# Designing a minibinder for a gene transfer agent family protein

The target is a gene transfer agent family protein from Methylobacteriaceae.

Target sequence: MSDTTVTAFLGDRDRAFDLTPQVIELERVTGTGIGALIRRVIAGDFHATDMPEIVRLGLIGGGEKPKDAAALVAAYVTGRPLAETHQLATLIALALWNGVPKVAEAKVPEDELPGGFEIRFPDGRVEIVSGEAA

Starting binder: GHLRIRAKGREIDSDADPAEVNLLVSMRPGSKLTVFVNGEQVMTLRAEKSAIRYSPAQILPMARDRRARRYRLTVIIEDPKGRKAKFVLDIER

Folding the sequences together gives this model.
Amino acid sequence: MSDTTVTAFLGDRDRAFDLTPQVIELERVTGTGIGALIRRVIAGDFHATDMPEIVRLGLIGGGEKPKDAAALVAAYVTGRPLAETHQLATLIALALWNGVPKVAEAKVPEDELPGGFEIRFPDGRVEIVSGEAA
Amino acid sequence: GHLRIRAKGREIDSDADPAEVNLLVSMRPGSKLTVFVNGEQVMTLRAEKSAIRYSPAQILPMARDRRARRYRLTVIIEDPKGRKAKFVLDIER
């Protein structure tokens, strides 16, 4: 089961962000459909206010009270270099879109290729994807 | 959900929910993973551990054409020594 809650550093500690409960509100305050908004943020074509709103609503969806989320944005996002906010907003947006990729342990590939790719089905079937040097 | 997956001419049929299928990519720590959907880069990250697991439900929505029924997923892994591997899946929903 994928999870859209991501933990990231903001201000003085790690905090939880989750846009899933806030998607409709994010669309309303930005005037943009969620798909278009995520693509703009990832591509670097965002509006300046998109990123503070993603951070604020991510905090609220992650459990912060609305007043506290606004205070955090005012303290640690507003007025900061855009690159800092953009990195955080992208992480939050990707967690919504992709889910948080799960860290796993697997055998490190020892063959001719620098990696491996498997498909694991819920019935237990495992299929190995052949790769090629690139 | 239903998925038809083709890799190097092999066709894999499944009635599994796309969210319950695991795409497991393994690589040396420090490797760079880049993922494309229908030719557009949608994800890049550097591995801290030896594997990353995700599902088609997490990645296919990043396709530019959201109404597509067919998706080409390309995964490129570059290890810390600069060696590269490419993996291609065709997925039909």

All structures and binding effects described here come from computation rather than measurement.

## The binder's strands and neighbouring loops

If we put isoleucine in place of the binder's Met27, glutamate in place of Arg53 and methionine in place of Leu89, do we lose affinity?

Prediction: Yes, affinity falls steeply. In the starting binder, Met27 grazes the target's Pro114 and Gly115, Arg53 pairs backbones with its Lys102, and Leu89 rests on its Phe117, Ile119 and Val129. The mutant has no reliable pose, so its contacts cannot identify a culprit.

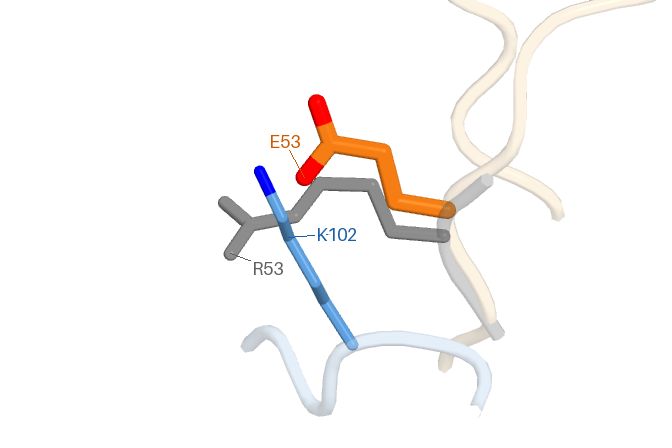
Glutamate in place of Arg53, near the target's Lys102, with old side chains gray, new ones orange and target residues blue. Each close-up shows one of several predicted models, with close polar atoms joined by dashes; a bond that most other predictions lack is treated as absent in the text.

Is the mutant with leucine in place of Met27, aspartate in place of Ala63 and asparagine in place of Lys86 a gain or a loss for binding?

Prediction: Seemingly a loss. Position 27 still only brushes the target, 63 makes no lasting contact, and 86 keeps its backbone hydrogen bond to the target's Glu132. Elsewhere, binder Ser26 loses a hydrogen bond to the target's Gly116 and binder Phe87 leaves its Gly115, which may explain the decline.

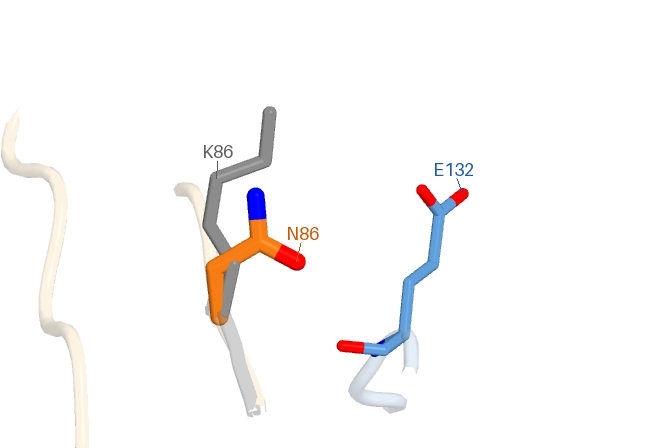
Asparagine in place of Lys86, by the target's Glu132, with the old binder overlaid on the new pose.

Can you tell me whether asparagine in place of Glu48, glutamine in place of Lys49 and tyrosine in place of Phe87 improve or worsen binding?

Prediction: They improve it, and this mutant becomes the parent sequence, the base for further replacements. Binder position 48, previously unengaged, pairs backbones with the target's Thr7, while 49 moves from the target's Val103 to Val100. Tyr87 retains most of the ring's packing and adds hydrogen bonds to the target's backbone at Gly115 and Gly116, as its hydroxyl allows. Binder Leu45 and Ala47 also reach the target's Leu91. No single replacement can claim the credit.

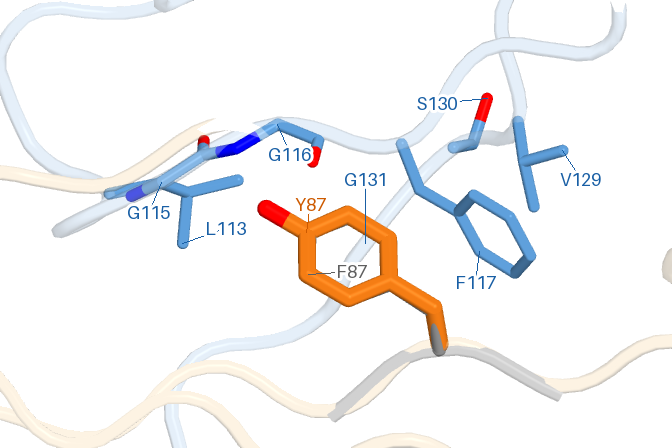
Tyrosine in place of Phe87, by the target's Gly115, Gly116, Phe117 and Val129, with the old binder overlaid.

With alanine in place of Ser14, threonine in place of Ser26 and isoleucine in place of Tyr54, which way does binding move?

Prediction: Upward, and all three are carried forward. Position 14 has no stable contact either way. Thr26 preserves the hydrogen bonds to the target's Gly116 and, one methyl group larger, packs against its Ala106. Ile54 settles on the target's helical Leu94, which tyrosine only skimmed. Either new nonpolar contact could contribute.

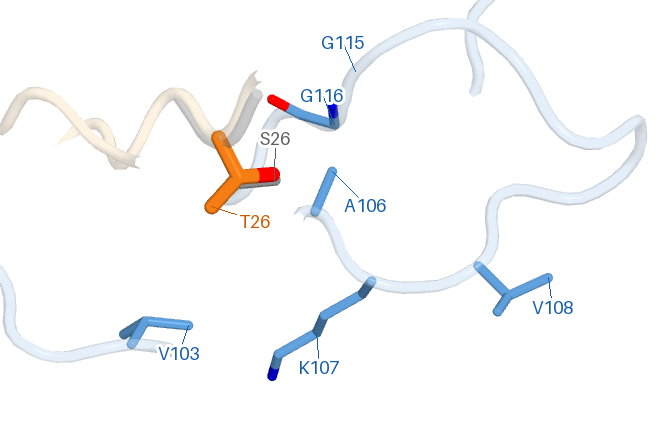
Threonine in place of Ser26, near the target's Ala106 and Gly116.

Do isoleucine in place of Ala14, lysine in place of Arg66 and asparagine in place of Lys86 undermine what the parent sequence does well?

Prediction: No, the mutant keeps pace, but is not adopted. Ile14 gains contact with the target's Phe121, and position 66 loses a faint touch on its Asp45. Asn86 keeps the backbone bond to the target's Glu132 but gives up lysine's salt bridge, while binder Ile54 leaves the target's Leu94. Gains and losses may cancel.

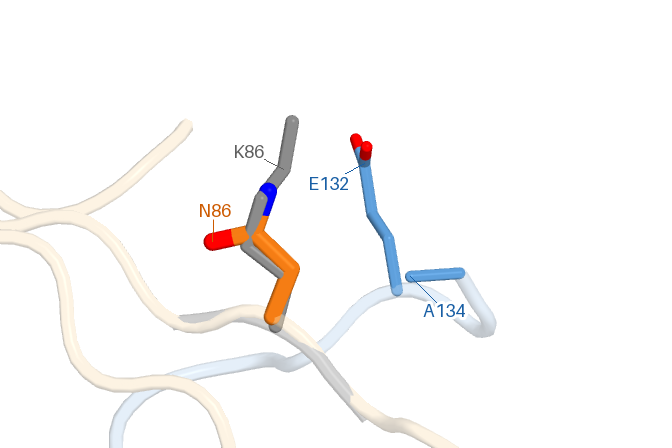
Asparagine in place of Lys86, near the target's Glu132 and Ala134.

## The binder's loop at 28 and segment from 44 to 53

If we put lysine in place of Arg28, do we lose affinity?

Prediction: No, affinity is kept, and the parent sequence stays. Arginine barely reaches the target's Leu113 and Pro114, and lysine only Pro114, so there is probably little to lose.

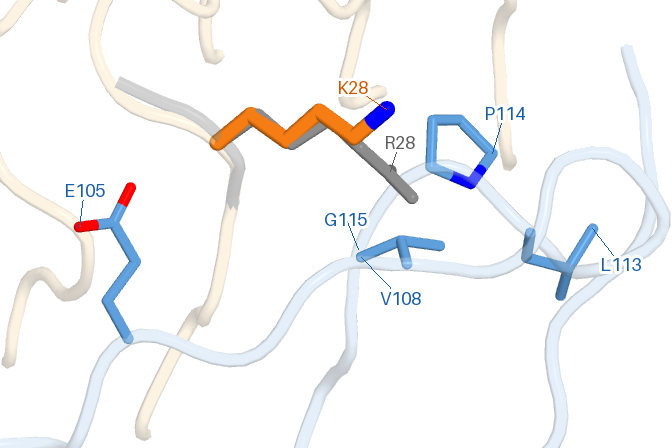
Lysine in place of Arg28, near the target's Leu113 and Pro114.

Would you call glutamine in place of Ser50 a gain or a loss?

Prediction: Seemingly a wash, so serine remains. Its hydrogen bond to the backbone of the target's Val103 gives way to packing on the same residue, apparently an even trade.

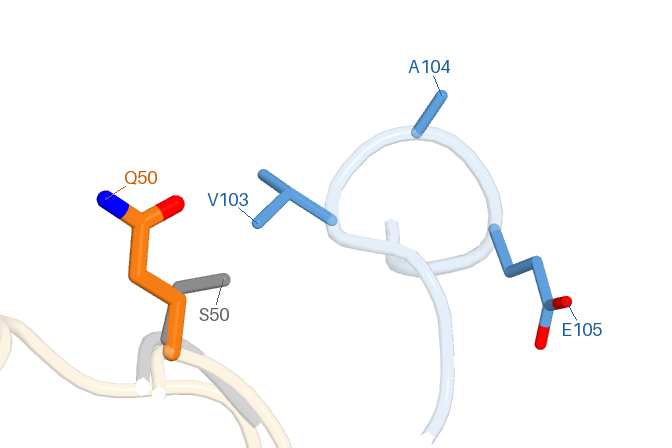
Glutamine in place of Ser50, beside the target's Val103.

Do phenylalanine in place of Arg46, aspartate in place of Ser50 and proline in place of Ala51 improve or worsen binding?

Prediction: They worsen it greatly. Phe46 finds the target's Gln87, Asp50 exchanges the hydrogen bond to its Val103 for contact with Val100, and Pro51 touches Val103 as well as Pro101. However, binder Ala47 leaves the target's Leu91, and binder Asn48 loses its backbone pairing with Thr7. The replacements may distort this turn, costing more than they add.

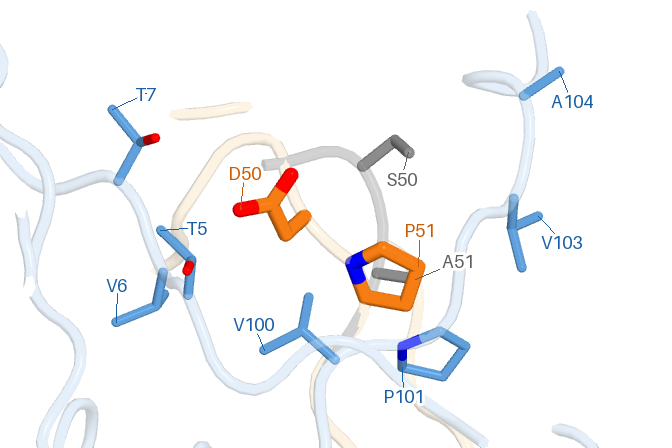
Proline in place of Ala51 and aspartate in place of Ser50, near the target's Val100, Pro101 and Val103.

For tryptophan in place of Asn48, glutamate in place of Arg53 and proline in place of Tyr87, what is the direction of any change in binding?

Prediction: Sharply downward. Trp48 lies against the target's Ala8 and Phe9, forfeiting hydrogen bonds to its Thr7 and Asp14. Glu53 loses contact with the target's Pro101 and one of two hydrogen bonds to its Asn98. Pro87, lacking ring reach and hydroxyl, loses the bond to the target's Gly115 and packing on Val129 and Ser130. Any of these could be costly.

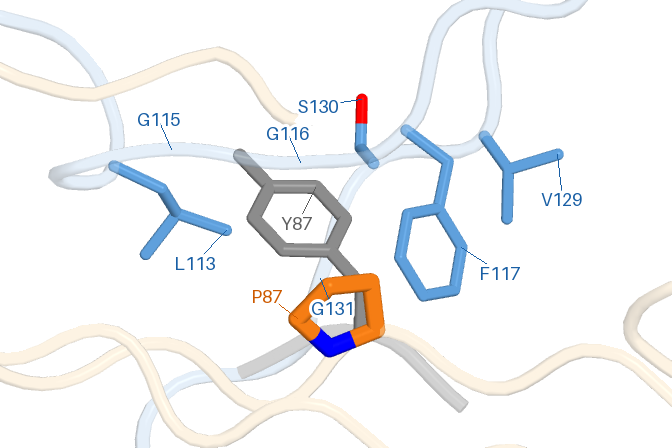
Proline in place of Tyr87, near the target's Gly115, Phe117 and Val129.

Does serine in place of Thr44 undermine the parent sequence?

Prediction: No, it keeps pace, though threonine is retained. Without the methyl group, packing on the target's Gln87 fades to a graze, suggesting that this contact matters little.

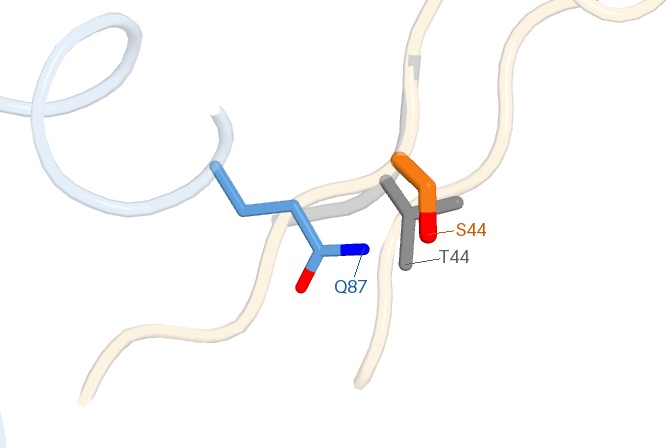
Serine in place of Thr44, beside the target's Gln87.

If we put asparagine in place of Arg53, do we lose affinity?

Prediction: No, affinity holds, and arginine stays. Asparagine drops the side-chain bond to the target's Asn98 but keeps the one made by its own backbone, along with packing on the target's Asn98 and Pro101. Positive charge seems dispensable here.

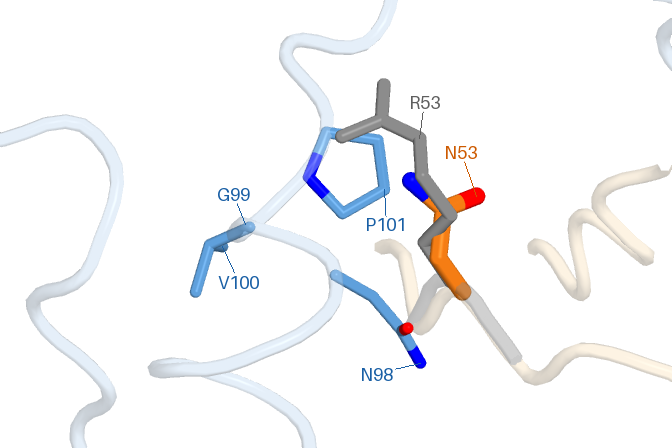
Asparagine in place of Arg53, by the target's Asn98 and Pro101.

Is leucine in place of Ile52 a gain or a loss, in your view?

Prediction: Seemingly a gain, and this mutant becomes the parent sequence. Isoleucine only brushes the target's Leu91 and Pro101, whereas leucine packs against Leu91. The two are equal in size, so branching farther from the backbone probably fits this helix face better.

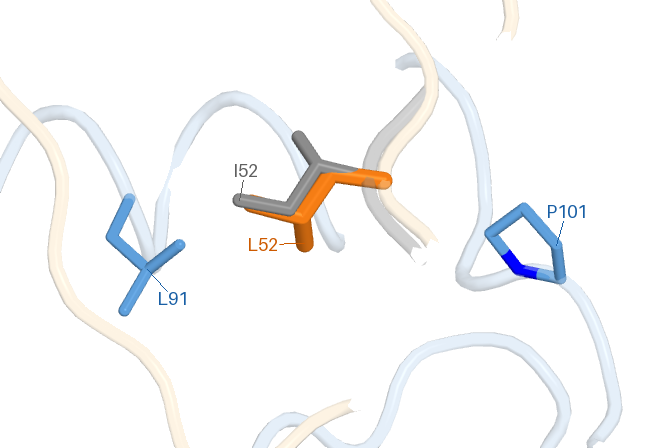
Leucine in place of Ile52, near the target's Leu91 and Pro101.

## The target's helix face and the strand around Phe117

Can you tell me whether isoleucine in place of Val25, glutamine in place of Leu45 and leucine in place of Arg53 improve or worsen binding?

Prediction: They worsen it severely. Ile25 loses valine's contact with the target's Phe117. Polar Gln45 abandons the target's Thr90, Leu91 and Leu94, and Leu53 loses its Asn98 and Pro101. All three now merely skim the target, so the damage cannot be assigned to one.

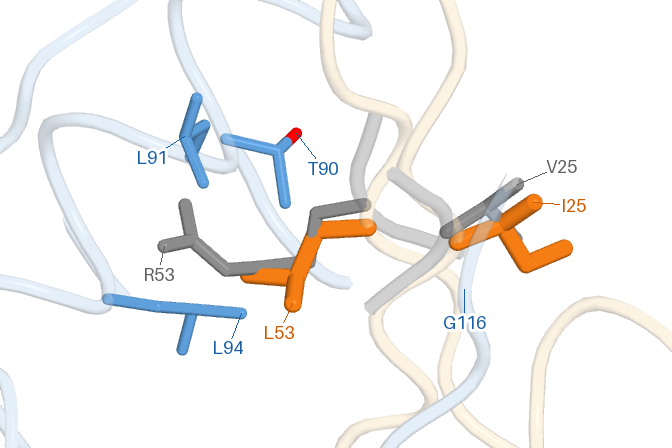
Leucine in place of Arg53 and isoleucine in place of Val25, near the target's Leu94 and Gly116, with the old binder overlaid.

For aspartate in place of Leu24, indicate the direction of any change in binding.

Prediction: No directional change, so leucine is kept. Backbone pairing with the target's Glu118 survives. Aspartate forms a salt bridge with the target's Arg120 but also sits near the negative Glu118, so attraction and repulsion may offset each other.

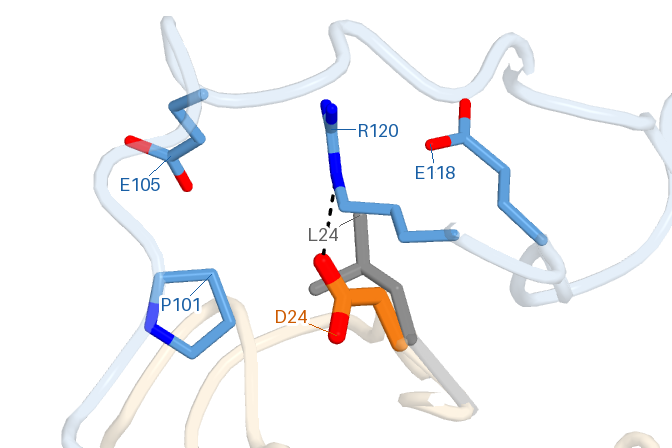
Aspartate in place of Leu24, near the target's Glu118 and Arg120.

Does proline in place of Leu89 undermine what the parent sequence does well?

Prediction: Yes, it weakens binding. Leucine covers the target's Phe117, Ile119 and Val129, while proline reaches only Phe117. It probably leaves this hydrophobic patch underfilled, and proline also suits strands poorly.

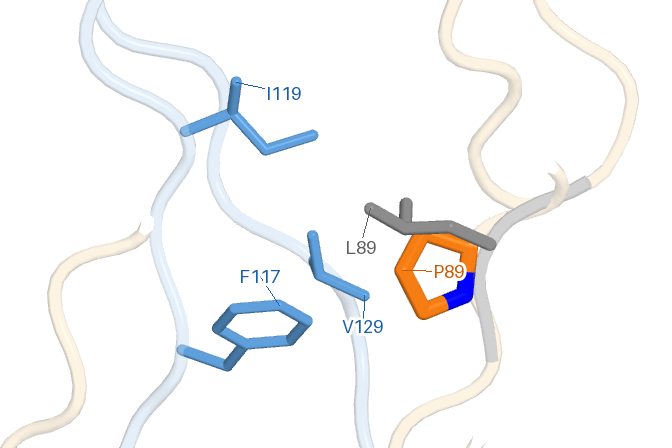
Proline in place of Leu89, by the target's Phe117, Ile119 and Val129.

If we put lysine in place of Ala47, do we lose affinity?

Prediction: Yes, affinity falls a long way. Alanine nestles against the target's Leu91, whereas lysine finds no lasting partner, and binder Leu45 loses the target's Thr90 and Leu94. A long, charged side chain seems to dislodge this strand from the helix.

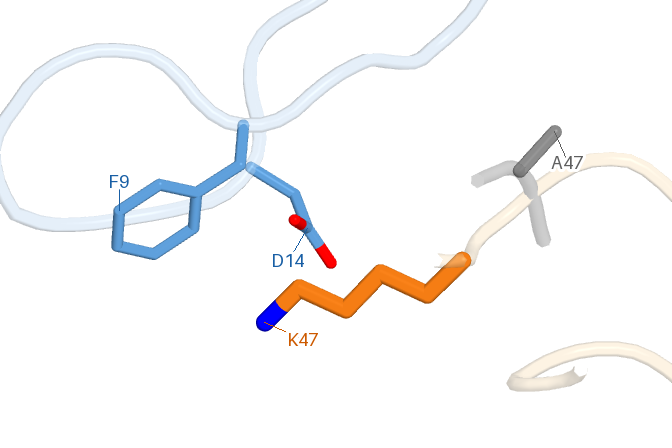
Lysine in place of Ala47, with the target's Phe9 and Asp14 and the old binder overlaid.

Are aspartate in place of Val21, tyrosine in place of Leu23 and phenylalanine in place of Arg53 together a gain or a loss?

Prediction: Seemingly a large loss. Asp21 gives up valine's packing on the target's Phe121, while Tyr23 still contacts its Phe117 and Ile119. Phe53 reaches the target's Leu91 and Leu94 but loses both hydrogen bonds to Asn98. Charge beside a nonpolar patch and the missing bonds are plausible causes, neither tested alone.

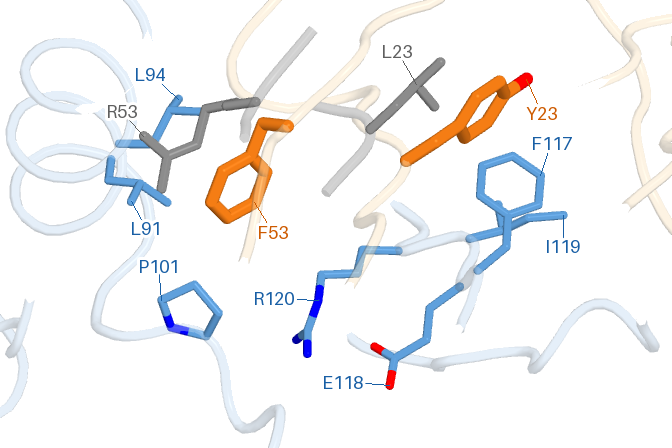
Phenylalanine in place of Arg53 and tyrosine in place of Leu23, near the target's Leu91, Leu94, Phe117 and Ile119, with the old binder overlaid.

## What the target wants from a binder

The best design carries Ala14, Thr26, Asn48, Gln49, Leu52, Ile54 and Tyr87. It is predicted to bind far better than the starting binder, with a confidently modelled interface.

Final binder: GHLRIRAKGREIDADADPAEVNLLVTMRPGSKLTVFVNGEQVMTLRANQSALRISPAQILPMARDRRARRYRLTVIIEDPKGRKAKYVLDIER

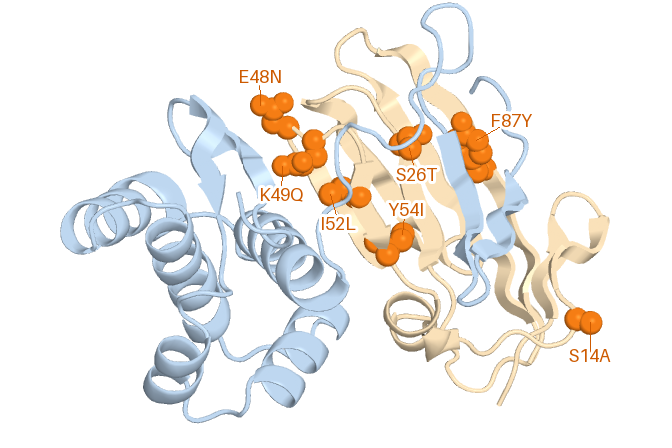
The final complex, with the target pale blue, the binder pale orange and side chains that differ from the start as orange spheres.

The predictions favor backbone pairing from binder positions 22, 24 and 26 to the target's Arg120, Glu118 and Gly116, and from 84 and 86 to its Ala134 and Glu132. They also favor nonpolar cover on two patches. Binder Val21, Leu23, Val25 and Leu89 meet the target's Phe117, Ile119 and Phe121, while Leu45, a small Ala47, Leu52 and Ile54 meet its Leu91 and Leu94. Hydrogen-bonding side chains appear suited to the margins: tyrosine at 87, asparagine at 48, and arginine or asparagine at 53.

The tested replacements at binder positions 24, 28, 44 and glutamine at 50 are individually neutral. The predictions argue against lysine at 47 and proline at 89. Polar residues at 21 or 45, proline at 51 or 87, tryptophan at 48, and glutamate or hydrophobic residues at 53 also warrant caution, though they appear only alongside other replacements.